# Mutating a nanobody against a DUF2922 domain

The starting design is a nanobody of 124 residues, and its target is a DUF2922 domain-containing protein from Acetobacterium. At the outset, the nanobody has no reliably predicted position on the target.

Target sequence: MAANTILQLTFKRSDLKTTTMSITNPKPGLTVDAVNTAMAGIIAKNIFAPDGMDLISKAKAELVVTDTTSFSMS

Starting nanobody: QVQLVESGGGLVQAGGSLRLSCAASRRISGLYGMAWFRQAPGKEREFVAKIRWISGSTTYGDSVKGRFTISRDNAEYLVYLQMDSLKPEDTAVYYCAAFVRDPYYPNPDPKLYWGQGTQVTVSS

The two are predicted to dock like this:
């Protein structure tokens, strides 16, 4: 099975646009509380401001699971 | 309850200049930055400029870089927008905003205080 799991964290920026940070293969058993705490920490440390646009709030968090089924061709 | 009051708007010919001011009604605890936004009829509110309160560092929207300058008077809680080389597409209602950080932890919706806006009209 070739499953990929991506945690996508979306934040609102100081220009009121959004930005998304992706984390591949996050730890199993993530809770809503753990995700909330991580996002709050990212905002507080302001570690993602590439354009001088600070992160100001959490917009959403999504766990995306992609499952690939391959067909063998002859 | 913080109130933000913009002033300095008006009618100006293309190529002209205006200076907008924004005053806070009182001290703003937890203020980390102030900004200017604008909204033309039928359009979404657009970021114009921001200034981080303590450091004074500035950031501009692409459409105004090189023409507009944001500044502040830290002690008086005043923010200014100097607008030079004005174009008809700069016509909009200009809003002052204040960004306030939650002292215990960030919340999903930012604490933003908005002014009522001041009209800027640039004629050709």
């Amino acid at each position: 099975m070739a499953a990929n799991t991506i945690l996508q964290l979306t934040f609102k920026r100081s220009d009121l646009k959004t930005t998304t940070m992706s984390i591949t293969n996050p730890k199993p058993g993530l809770t809503v509380d753990a995700v909330n705490t991580a996002m709050a920490g990212i905002i507080a440390k302001n570690i993602f401001a590439p354009d001088g646009m600070d992160l100001i709030s959490k917009a959403k968090a999504e766990l995306v699971v992609t499952d690939t089924t391959s067909f063998s061709m002859s | 309850q913080v109130q933000l009051v913009e002033s300095g708007g008006g009618l100006v010919q293309a190529g002209g200049s205006l200076r907008l001011s924004c005053a806070a009604s009182r001290r703003i605890s937890g203020l980390y930055g102030m900004a200017w936004f604008r909204q033309a009829p039928g359009k979404e509110r657009e970021f114009v400029a921001k200034i981080r309160w303590i450091s004074g560092s500035t950031t501009y929207g692409d459409s105004v870089k090189g023409r507009f300058t944001i500044s502040r008077d830290n002690a008086e809680y005043l923010v200014y927008l100097q607008m030079d080389s004005l174009k008809p597409e700069d016509t909009a209602v200009y809003y002052c905003a204040a960004f306030v950080r939650d002292p215990y932890y960030p919340n999903p919706d930012p604490k933003l205080y908005w002014g009522q806006g001041t009209q800027v009209t640039v004629s050709s």

All structures and outcomes here are model predictions, untested by experiment. Residues are numbered sequentially along each chain, not by an antibody scheme. Mutations are always in the binder, and each variant is made from and compared with the current lead, the best design so far.

## Y32F/P110Y

Binding to the target under Y32F/P110Y is predicted to be greatly improved. The binder now adopts a defined pose, with F32 in CDR1 resting against target D54. In CDR3, Y110 packs on target I56 and forms a backbone-to-backbone hydrogen bond with it. Proline lacks an amide hydrogen and restricts the chain, so replacing it may permit this pairing, though either mutation could drive the gain. This variant becomes the current lead.

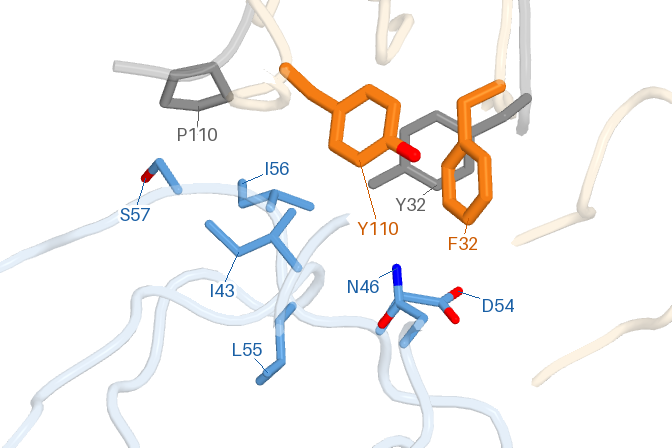
P110Y and Y32F near target I43, D54 and I56, with old side chains gray, new ones orange and target residues blue. Only one of the repeated predictions is pictured each time, with dashes for its possible hydrogen bonds; the discussion ignores those that don't recur across predictions.

## F99Y/L112I

The F99Y/L112I variant is predicted to gain affinity. Both sites lie in CDR3. Y99 keeps the phenylalanine's packing on target S14 and I56 and adds a hydrogen bond to the S14 backbone. L112 only grazed target L16, whereas I112 packs on I56. Either the new polar anchor or the extra hydrophobic contact could help, and both mutations are carried forward.

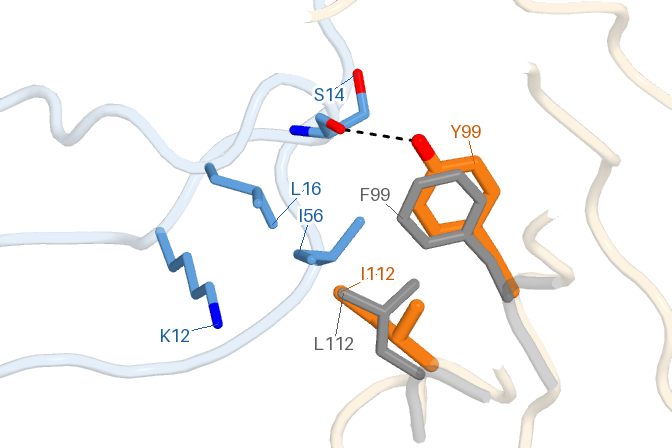
F99Y and L112I with target K12, S14, L16 and I56.

## N107S/Y110R

Binding-wise, the N107S/Y110R variant is predicted to be about unchanged. In CDR3, N107 lay against target A40, while serine merely brushes K58. R110 gives up tyrosine's contact with target I43 but keeps the packing and backbone bond with I56, and adds a hydrogen bond to the L55 backbone. A long polar side chain can apparently stand in for the ring. The current lead stays.

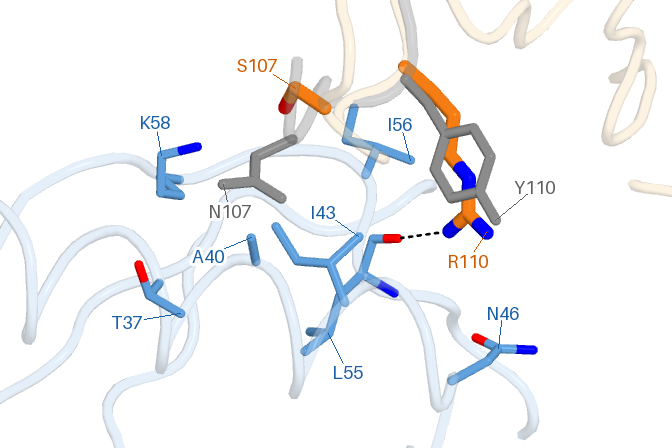
Y110R and N107S with target A40, I43, L55, I56 and K58.

## F32N/D109S

Modelled binding strength for F32N/D109S is lower than for the current lead. N32 scarcely reaches target D54. In CDR3, D109 packed on target S57 and K58, engaging the lysine through both a salt bridge and a hydrogen bond to its backbone. The short, neutral serine only skims I56 and S57. Both sites lose contacts, so the cost cannot be assigned to one.

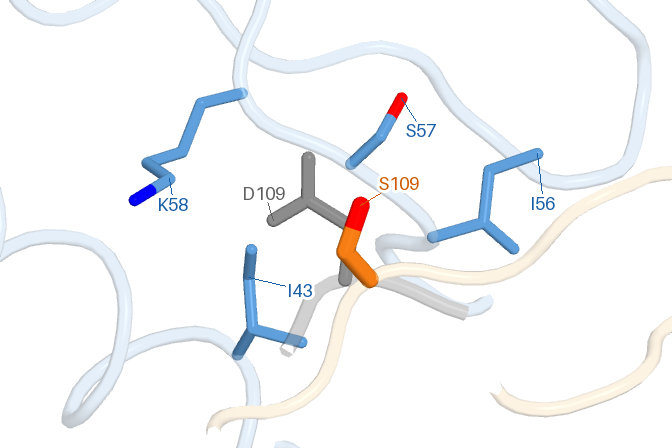
D109S with target I43, I56, S57 and K58.

## F32Q/R52M

Binding under F32Q/R52M is predicted to be severely impaired, and the pose becomes uncertain. Both original residues met target D54: F32 by packing, and R52, in CDR2, through a salt bridge. Glutamine has no ring and methionine no charge, so the pair plausibly removes two supports from the same aspartate.

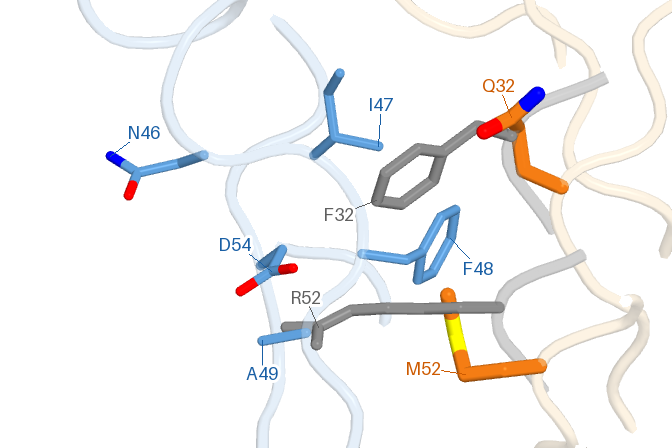
R52M and F32Q with target N46, I47, F48, A49 and D54.

## F32Y/I112Y

The F32Y/I112Y variant is expected to lose much affinity. Y32 still packs on target D54 and also reaches N46. Y112 keeps contact with target I56 and bonds to the S14 backbone, while binder Y99 leaves S14 to pack on and hydrogen-bond with D54. The larger residue at 112 may displace Y99: a new contact can come at a neighbor's expense.

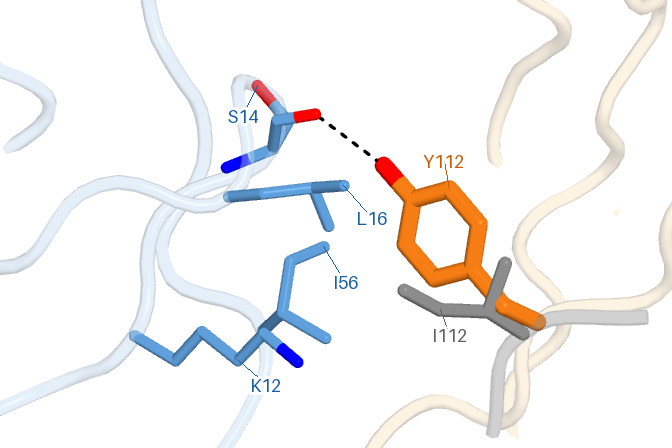
I112Y with target K12, S14, L16 and I56.

## R52M/Y99V

Binding-wise, R52M/Y99V is modelled as heavily impaired, with no dependable pose. Methionine cannot replace the salt bridge from R52 to target D54. Valine has neither tyrosine's hydroxyl for the target S14 backbone nor its broad surface for S14 and I56. Either loss might unseat the binder.

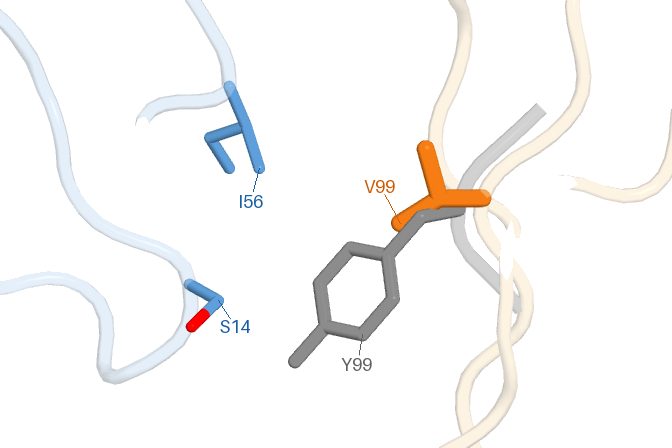
Y99V laid onto the earlier design's pose, with target S14 and I56.

## K50I/Y99W

Predicted binding strength for K50I/Y99W falls below that of the current lead. K50, in CDR2, packed on target S14, bonded to the G52 backbone and formed a salt bridge with D54. Isoleucine only grazes S14 and M53. W99 keeps the tyrosine's contacts and extends to target K12 and L16. Elsewhere, binder F32 gains target I56, but binder I112 loses it and binder T59 stops packing on target G52. The larger ring apparently cannot offset these losses.

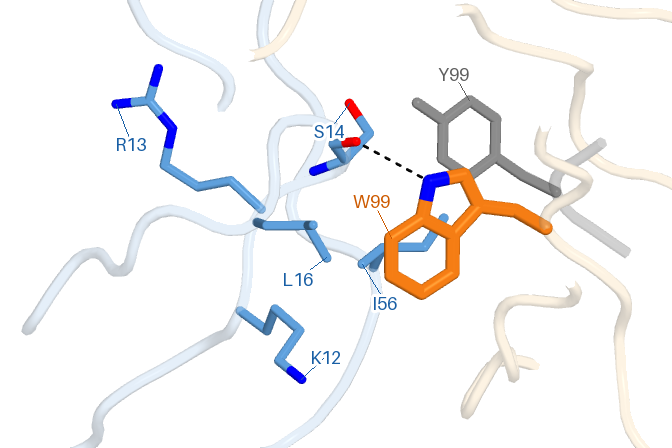
Y99W with target K12, R13, S14, L16 and I56.

## Y99F/D109N

Binding to the target under Y99F/D109N is predicted to be impaired. F99 still packs on target S14 and I56 but cannot bond to the S14 backbone. N109, similar to aspartate in shape but neutral, loses both the salt bridge and the hydrogen bond to target K58, leaving only glancing contacts. Even conservative substitutions can remove the very groups that anchor a loop.

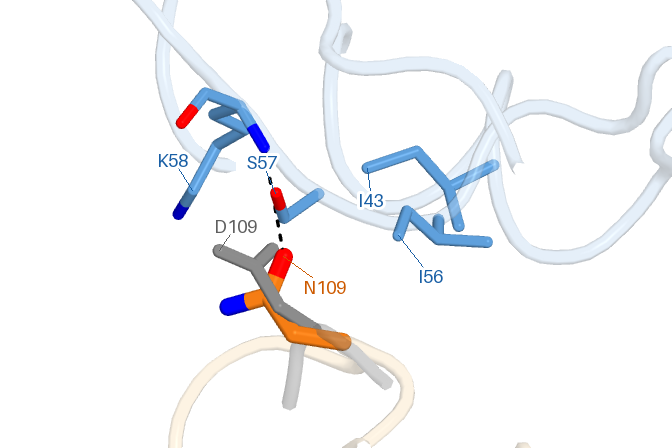
D109N with target I43, I56, S57 and K58.

## Y99W/Y110L

The Y99W/Y110L variant is predicted to lose affinity sharply. W99 adds packing on target L16, but here makes no hydrogen bond to S14. L110 keeps its backbone bond and packing with target I56 while losing I43. Binder I112 again loses I56, which suggests that tryptophan at 99 disturbs this neighbor.

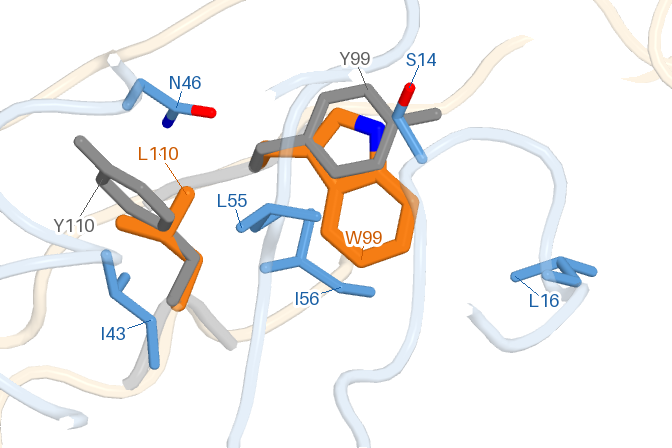
Y99W and Y110L with target S14, L16, I43 and I56.

## R52S/Y110I

Binding-wise, R52S/Y110I is computed to be strongly impaired. S52 loses the salt bridge to target D54 and finds no lasting contact. I110 retains both interactions with target I56 and exchanges I43 for I47. The loosening spreads: binder F32, T59 and Y99 stop packing on target D54, G52 and I56, respectively. R52 may help seat the wider interface, though its effect is not isolated.

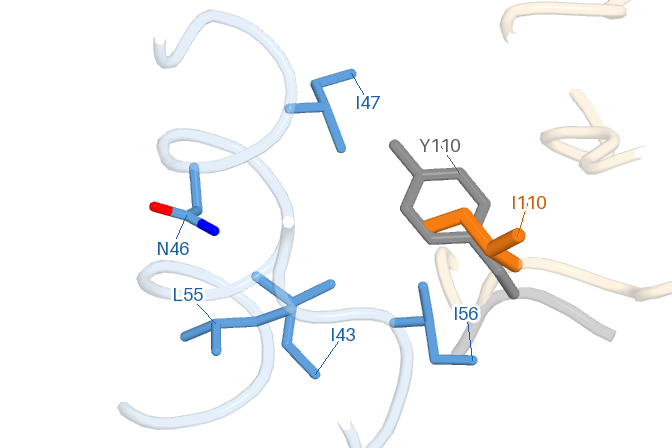
Y110I with target I43, N46, I47, L55 and I56.

## F32Y/Y99F

Modelled binding strength for F32Y/Y99F is far below that of the current lead. In effect, a hydroxyl moves between rings that both keep their packing. Y32 gains a hydrogen bond to target D54, while F99 loses the one to the S14 backbone. Binder T59 also loses its packing and backbone bond with target G52. Where a hydrogen bond sits seems to matter more than simply having one.

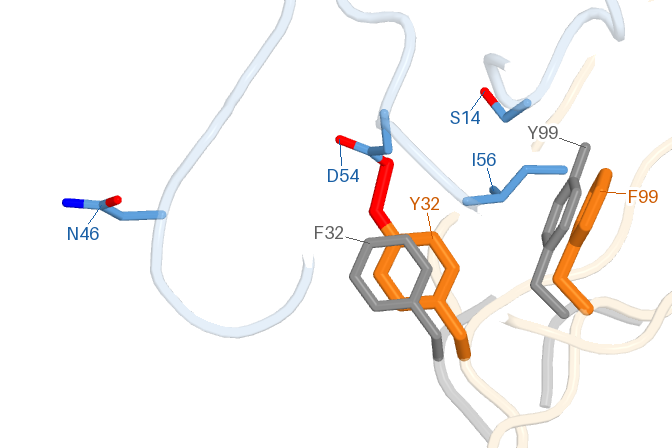
Y99F and F32Y with target S14, N46, D54 and I56.

## S55G/P108G

Binding under S55G/P108G is predicted to be improved. Binder position 55, in CDR2, has no stable target contact before or after. In CDR3, P108 had none either, and G108 only brushes target A40, I43 and I56. The gains appear elsewhere: binder K50 now packs on target D54, and binder N107 makes a backbone hydrogen bond to K58. Glycine's flexibility may let the loops settle more closely. This variant becomes the current lead.

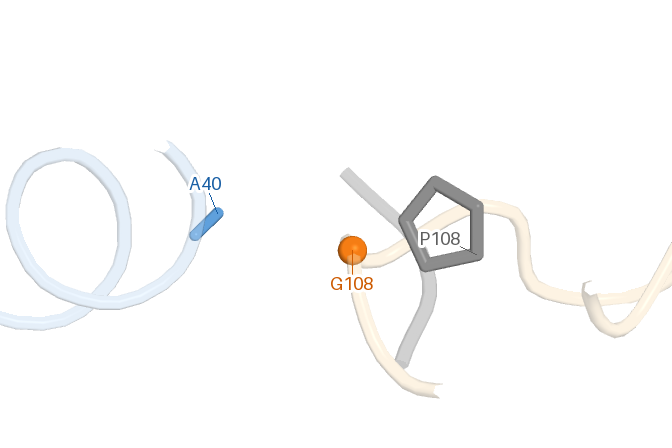
P108G with target A40.

## K50S/D109L

The K50S/D109L variant is expected to suffer a large loss of affinity. S50 keeps none of lysine's contacts with target S14, G52, M53 and D54. L109 still packs on target S57 but loses the salt bridge and hydrogen bond to K58, as does binder N107 its backbone bond. Removing charge pairs from both CDR2 and CDR3 probably explains the drop.

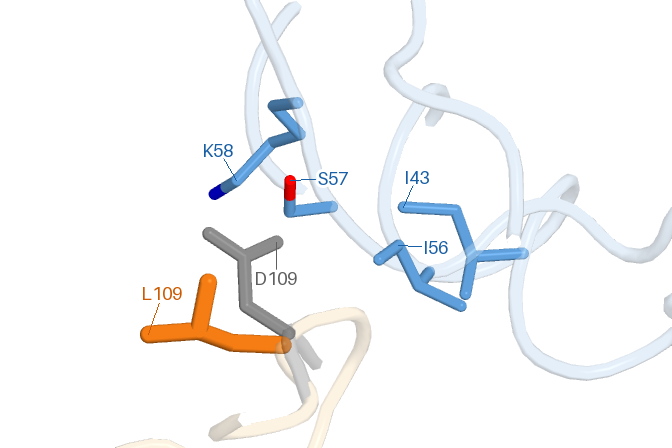
D109L with target I43, I56, S57 and K58.

## R52I/Y99D

Binding-wise, R52I/Y99D is predicted to be severely impaired, and no clear pose emerges. Isoleucine cannot form arginine's salt bridge with target D54. Aspartate removes the ring that met target S14 and I56, and would put a charge beside that hydrophobic isoleucine. Both changes are plausible causes.

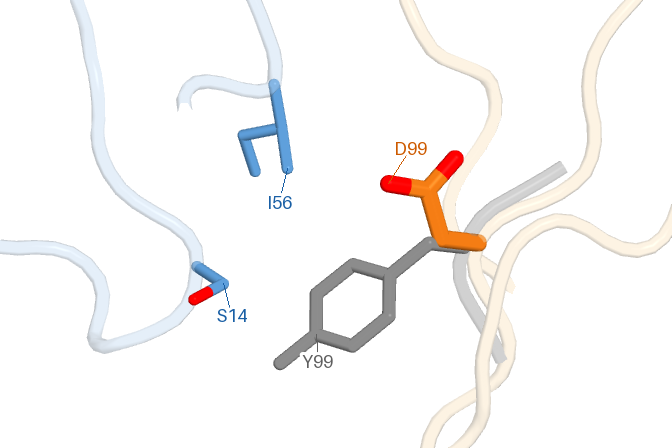
Y99D laid onto the earlier design's pose, with target S14 and I56.

## F32Y/I54R

Predicted binding strength for F32Y/I54R is lower than for the current lead. Binder position 54, in CDR2, stays clear of the target with either side chain. Y32 packs on and hydrogen-bonds to target D54, while binder K50 stops packing on that aspartate. The hydroxyl may disturb the arrangement there, but the contacts do not fully explain the loss.

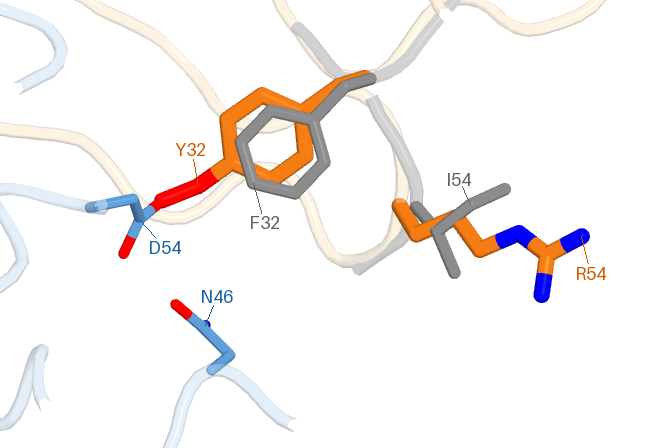
F32Y and I54R with target N46 and D54.

## What the target wants from a binder

The best design carries Y32F/S55G/F99Y/P108G/P110Y/L112I. It is predicted to bind far better than the start, with moderate confidence in the modelled interface.

Final nanobody: QVQLVESGGGLVQAGGSLRLSCAASRRISGLFGMAWFRQAPGKEREFVAKIRWIGGSTTYGDSVKGRFTISRDNAEYLVYLQMDSLKPEDTAVYYCAAYVRDPYYPNGDYKIYWGQGTQVTVSS

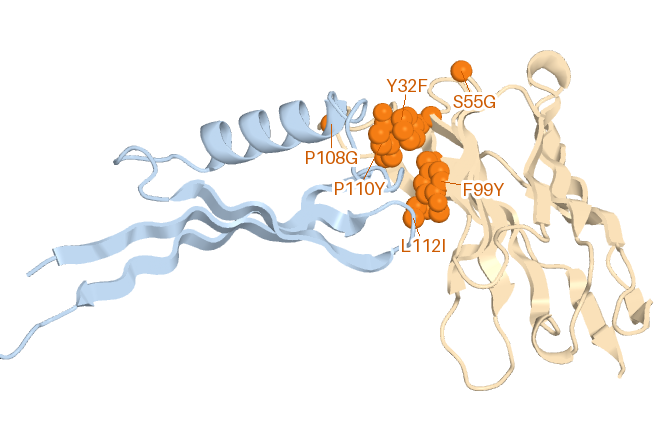
The whole final complex, with the target pale blue, the binder pale orange and side chains that differ from the start as orange spheres.

The predictions favor complementary charges at two sites. Target D54 pairs with binder K50 and R52, and target K58 with binder D109. Every variant that neutralizes one of these binder residues fares worse, although always alongside a second mutation.

Target I56 serves as a hydrophobic hub for binder Y99, Y110 and I112. Tyrosine suits 99, combining packing with a bond to the target S14 backbone. Position 110 pairs backbones with I56 and appears to accept tyrosine or arginine, while 112 favors the compact isoleucine. Phenylalanine is preferred at 32, and the glycines at 55 and 108 help as a pair. Binder T59 holds target G52 and M53, and framework residues F37, F47 and W114 cover target D15, L16 and M53, though none of these four is varied.

The predictions argue against removing the paired charges, adding polar groups at 32, replacing Y99, placing leucine or isoleucine at 110, or enlarging 112 to tyrosine. They favor new contacts that leave the existing anchors in place.